The target is an RNA-binding protein KhpB N-terminal domain-containing protein from a Candidatus Bathyarchaeota archaeon.

Target sequence: MPEIIIDVSELKSKANGETIRELEDFLREKLGIEISFAGDEARIDSENIKKSYLKVILKKFLHKVDLKENFRVLSKGNNIFMFKERKVWVPPEE

Starting nanobody, numbered sequentially along the chain: QVQLQESGGGLVQAGGSLRLSCAASGSIGSISSMGWYRQAPGKQREFVAISIKRLLYYAGSVKGRFTISRDNAKNTVYLQMNSLEPEDTAVYYCNVRADGTEYWGQGTQVTVSA

All structures and outcomes described here are computed, and none has been measured in the laboratory.

The first design makes Y57R in the nanobody's CDR2. Its parent, the starting sequence, has no reliable modelled position on the target, so Y57 has no contacts to assign. The mutant scores below the parent and is set aside. It also lacks a dependable pose, leaving no structural explanation.

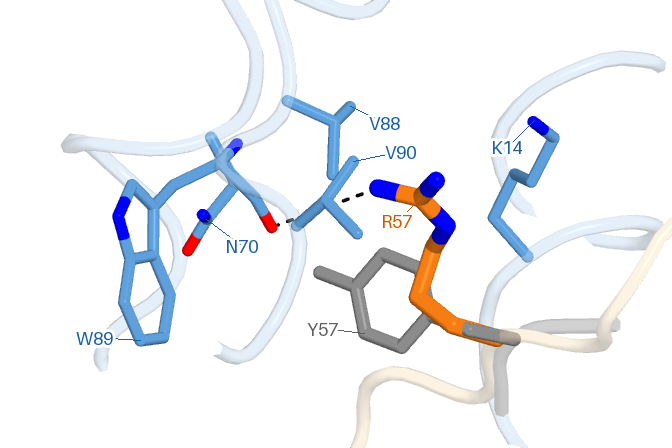
Y57R is shown near target K14, N70 and W89, with the old side chain gray, the new one orange and target residues blue. Throughout, dashed lines are the polar contacts of just the one model drawn; a bond that most other predictions lack is treated as absent in the text.

S30L/K53M/R54G changes one CDR1 residue and two in CDR2, again with no established contacts. This design ranks far higher and becomes the parent. It adopts a well-defined pose in which L30 rests against target E22 and V65. M53 lies against target T19, V65 and L67 and makes a backbone-to-backbone hydrogen bond with N16, while G54 grazes target K14 and N16. Nonpolar side chains plausibly suit the patch around V65 and L67 better than serine and lysine, though no mutation can be credited alone.

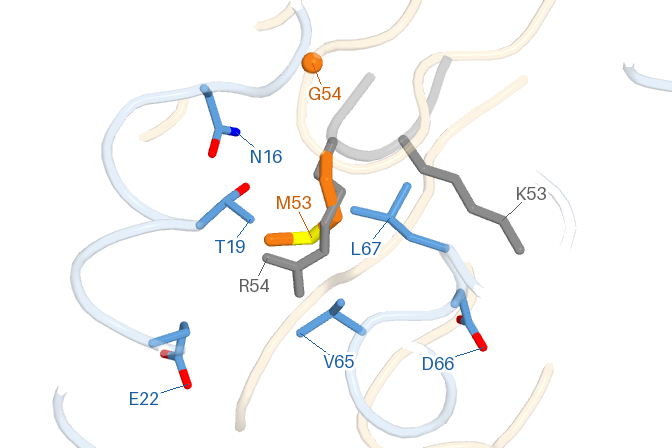
R54G and K53M are shown with target N16, T19, V65 and L67.

Y57R is next made in this new parent, where the tyrosine hydrogen-bonds to target N70 and leans on W89. The score is essentially unchanged, and Y57 stays. Arginine preserves both contacts and adds a salt bridge to target E85. Elsewhere, M53 gains a hydrogen bond to target N16 and L30 loses target V65, so gains and losses may cancel.

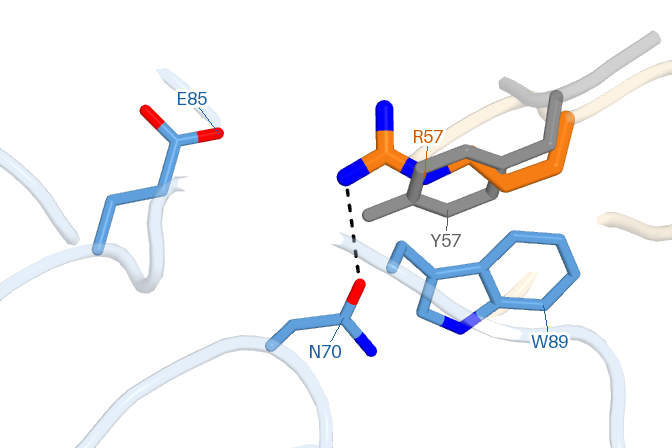
Y57R is shown with target N70, E85 and W89.

I50Y/I52T/Y57A alters three CDR2 residues that all touch target W89, with I52 also meeting target D66 and Y57 bonding to N70. The modelled interaction gets much weaker, and the pose becomes uncertain. Enlarging one side chain while making another polar and truncating the third probably spoils the nonpolar surface that fits the tryptophan.

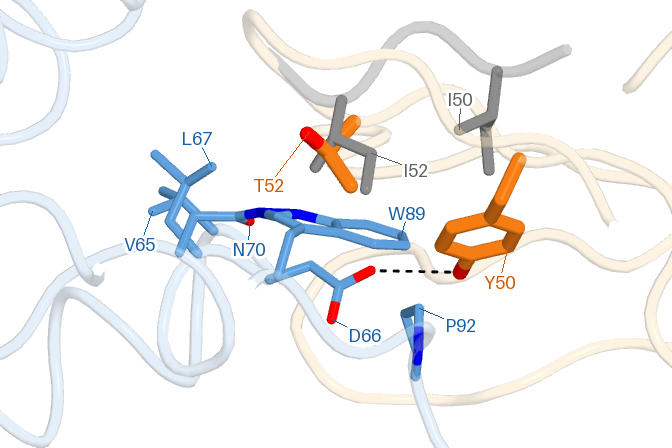
I52T and I50Y are shown with target D66, L67 and W89.

In S32P/G54R/R97Q, two of the replaced residues engage target D66: S32 in CDR1 by a hydrogen bond and R97 in CDR3 by a salt bridge. S32 also touches target V65, and G54 skims K14 and N16. The design is far inferior by the score and has no trustworthy pose. Proline lacks the hydroxyl and glutamine the charge that suit an aspartate, but the restored R54 could be equally responsible.

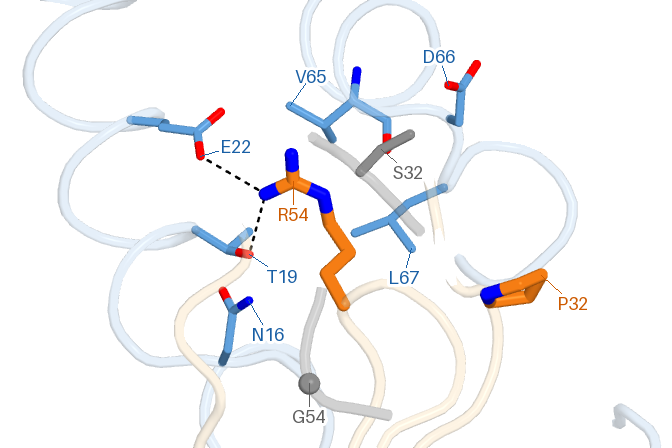
G54R and S32P are shown with target N16, T19, V65 and D66.

G54N changes only the glycine, which makes slight contact with target K14 and N16. This mutation is predicted to diminish binding sharply, and the nanobody can no longer be placed with confidence. Glycine may be needed because space is tight or because the loop requires its backbone flexibility. Either explanation also fits the poor showing of designs with R54.

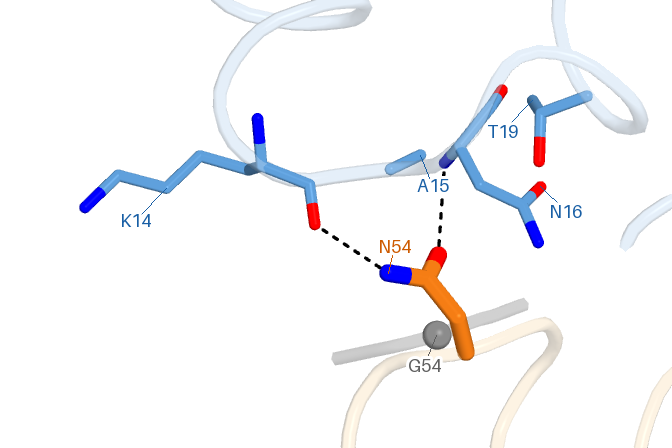
G54N is shown with target K14, A15, N16 and T19.

L30D/S32A/M53I replaces three residues that meet target V65. L30 also touches target E22, S32 bonds to D66, and M53 reaches N16, T19 and L67. The design scores far below the parent, with no settled pose. Aspartate may be repelled by target E22, alanine has no hydroxyl for D66, and branched isoleucine may fit poorly where flexible methionine lies.

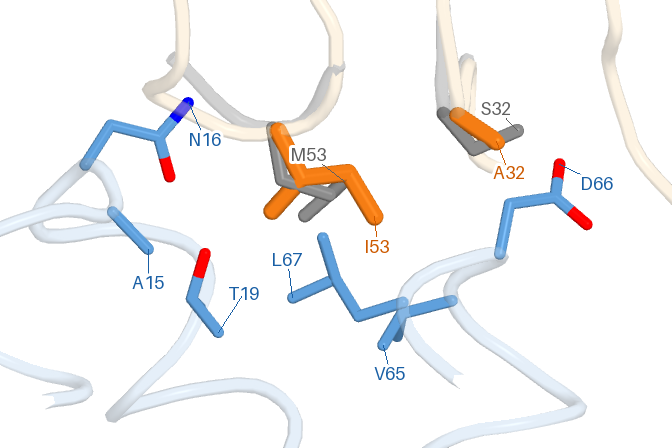
M53I and S32A are overlaid on the parent's pose, with target N16, T19, V65, D66 and L67.

L55I/Y57R/E102V spans CDR2 and CDR3. L55 sits against target K14, A15, N70 and F71, Y57 contacts N70 and W89, and E102 has no lasting partner. The design is superior by the score, and all three mutations are carried forward. I55 keeps its predecessor's contacts except target N70, R57 adds the salt bridge to target E85, and V102 makes no steady contact. Framework W104 now meets target E94, while M53 and L30 shift as they did with Y57R alone.

Because Y57R alone was neutral, the gain probably involves the other mutations or their combination. Removing the charge of E102 could help near an acidic target surface, but the contacts do not establish this.

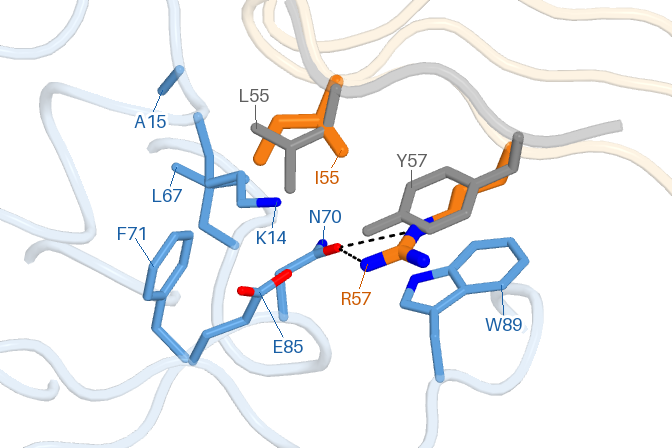
L55I and Y57R are shown with target K14, A15, N70, F71, E85 and W89.

L30F/S33W/R97Q acts on the updated parent, in which L30 touches target E22, S33 brushes D66, and R97 lies against D66 and hydrogen-bonds to the backbone of target E93. It ranks much lower, and its placement is unreliable. Two large rings may crowd CDR1, and glutamine again removes a positive charge beside target D66.

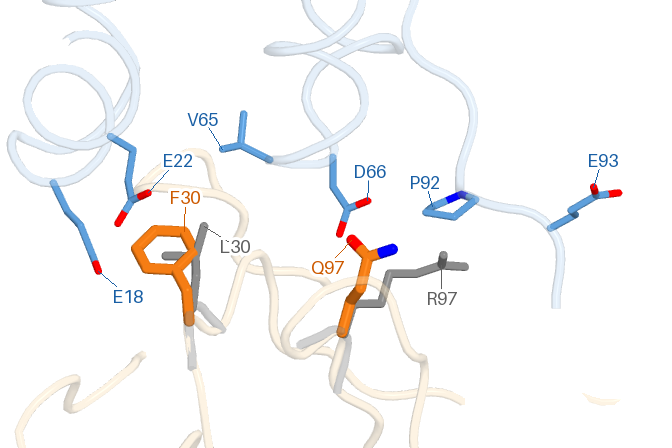
L30F and R97Q are overlaid on the parent's pose, with target E22, V65, D66 and E93.

S33T/I50R/I52V changes the serine near target D66 and both isoleucines on target W89, of which I52 also touches D66 and L67. The modelled interaction is far weaker, although a pose remains. T33 gains a hydrogen bond to target D66, but neither R50 nor V52 holds W89. Framework F47 loses target P91, and R57 loses its bonds to target N70 and E85. The new hydrogen bond apparently cannot make up for the disruption around the tryptophan.

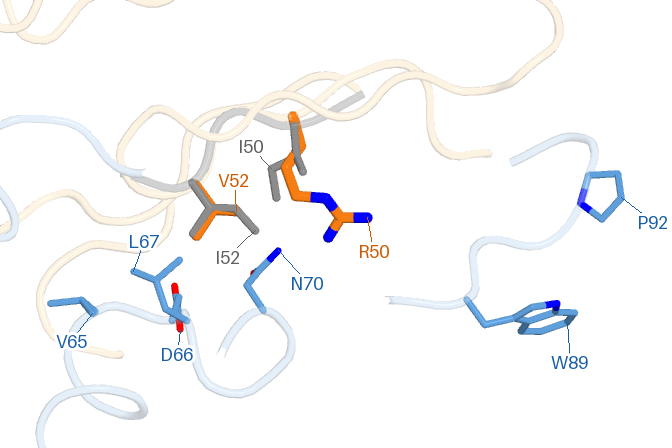
I52V and I50R are shown with target D66, L67, W89 and P92.

S33A removes the hydroxyl from the same serine, which only just reaches target D66. The mutation is predicted to boost binding and is kept in the parent. A33 has no steady target contact, but I52 and R97 both gain contact with target P92. A smaller, nonpolar residue may let this target loop settle closer, consistent with the low scores of the designs carrying threonine or tryptophan here.

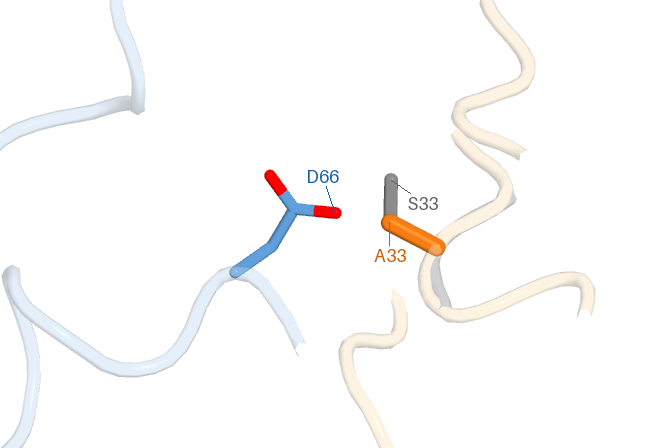
S33A is shown with target D66.

L30S/M53K/I55L restores three starting residues. In the parent, L30 meets target E22, M53 bonds to N16 and lies among E18, T19, V65 and L67, and I55 touches K14, A15 and F71. The design scores far lower and loses its defined pose. An earlier parent held a pose with L55, so the likelier causes are the shortened side chain at 30 and the charge at 53, beside nonpolar target residues.

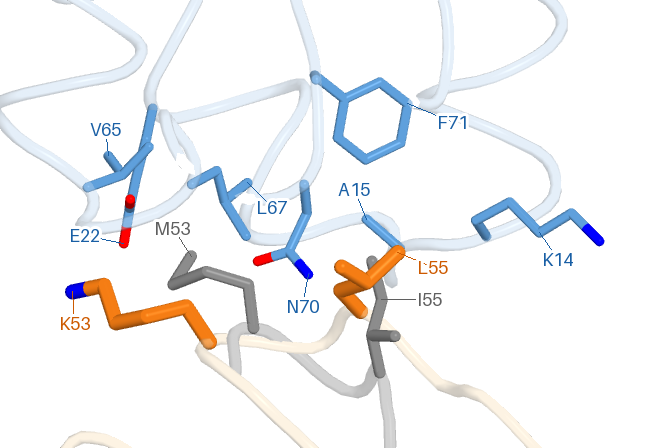
M53K and I55L are shown with target K14, A15, V65, L67 and F71.

L30I/S32L/I55L changes the leucine on target E22, the serine on V65 and D66, and the isoleucine on K14, A15 and F71. By the score it is greatly inferior, and no dependable pose emerges. Two mutations merely exchange isomers, so suspicion falls on S32L, which puts nonpolar bulk in place of a hydrogen bond to target D66. Its effect is not isolated, however.

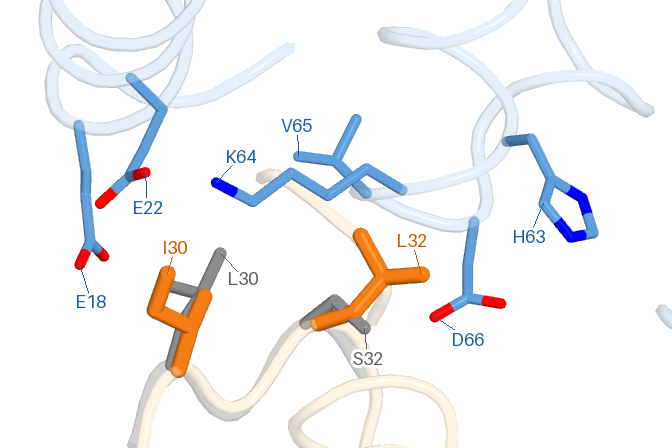
S32L and L30I are overlaid on the parent's pose, with target E22, V65 and D66.

R97K replaces an arginine that now forms a salt bridge with target D66, rests on P92 and hydrogen-bonds to the E93 backbone. Predicted binding diminishes greatly. Lysine keeps the salt bridge but loses the other partners, and I52 also loses target P92. Charge alone thus seems insufficient: arginine's broad, flat guanidinium group can engage several neighbours at once, which neither lysine nor glutamine is likely to match.

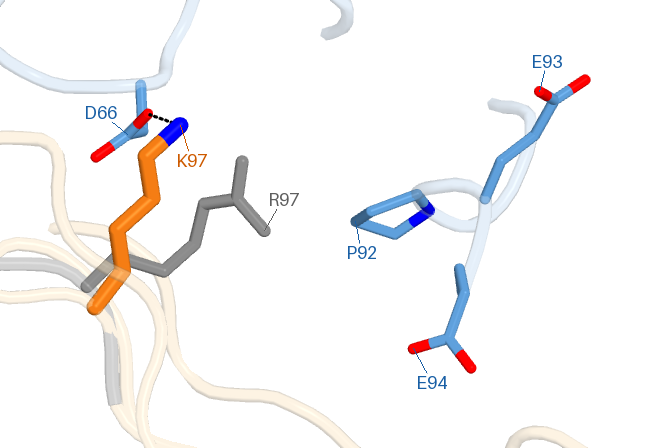
R97K is shown with target D66, P92, E93 and E94.

I50E/I52F/R57D returns to the residues around target W89. I52 also touches target D66, L67 and P92, and R57 pairs with E85. The design ranks far below the parent, and its pose is unresolved. Glutamate is a poor substitute for a nonpolar contact, phenylalanine may be too large, and aspartate would be expected to repel target E85.

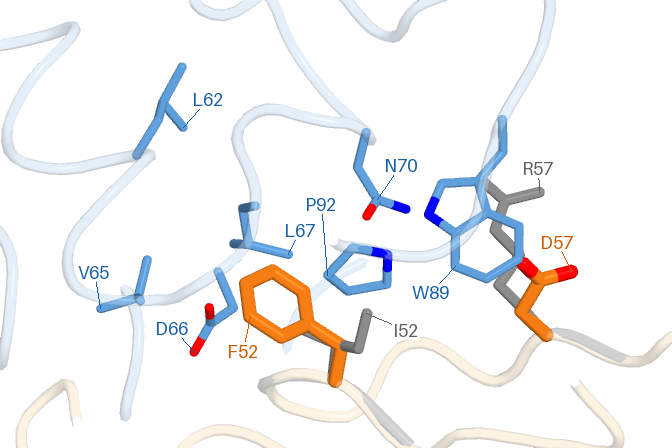
I52F and R57D are overlaid on the parent's pose, with target D66, L67, W89 and P92.

L30I/I52V/R97K makes conservative changes to the leucine on target E22, the isoleucine among D66, L67, W89 and P92, and the arginine spanning D66, P92 and E93. The modelled interaction becomes much weaker. I30 retains target E22, but V52 no longer reaches W89 or P92, K97 keeps only D66, and R57 loses its salt bridge to E85. R97K alone causes a large drop, so the cost of the other mutations is unclear, although valine again appears too short.

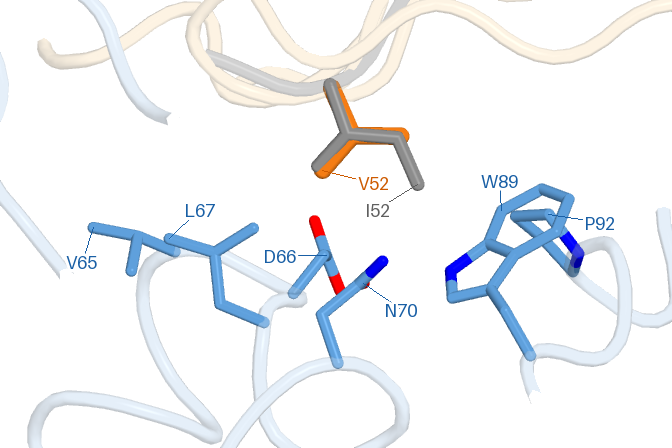
I52V is shown with target D66, L67, W89 and P92.

The best design overall is the parent established by S33A, which carries S30L/S33A/K53M/R54G/L55I/Y57R/E102V. It ranks far higher than the start and has a confidently predicted interface.

Final sequence: QVQLQESGGGLVQAGGSLRLSCAASGSIGLISAMGWYRQAPGKQREFVAISIMGILRYAGSVKGRFTISRDNAKNTVYLQMNSLEPEDTAVYYCNVRADGTVYWGQGTQVTVSA

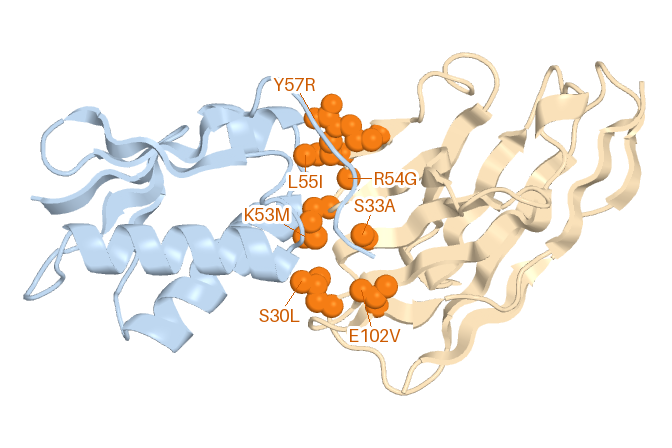
The final complex is shown with the target pale blue, the nanobody pale orange and side chains that differ from the start as orange spheres.

Against this target, the predictions favor closely fitted nonpolar side chains on the binder: leucine at 30 beside target E22, methionine at 53 over V65 and L67, isoleucine at 55 against A15 and F71, and isoleucines at 50 and 52 on W89. They favor serine at 32 and arginine at 97 as partners for target D66, with the arginine also reaching P92 and E93. Position 57 accepts tyrosine or arginine against target W89. The unmutated framework completes the interface, with F47 on target W89 and P91, and Y37 and W104 on E94.

The clearest preferences, supported by single mutations, are glycine at 54, alanine at 33 and arginine rather than lysine at 97. Designs with several mutations suggest avoiding acidic residues facing target E22 or E85, charges at binder positions 50 and 53, added bulk at 32 and 33, and either shorter or larger side chains at 52. An extra hydrogen bond or salt bridge does not by itself ensure stronger predicted binding, and the predictions favor preserving the fit around target W89 and P92.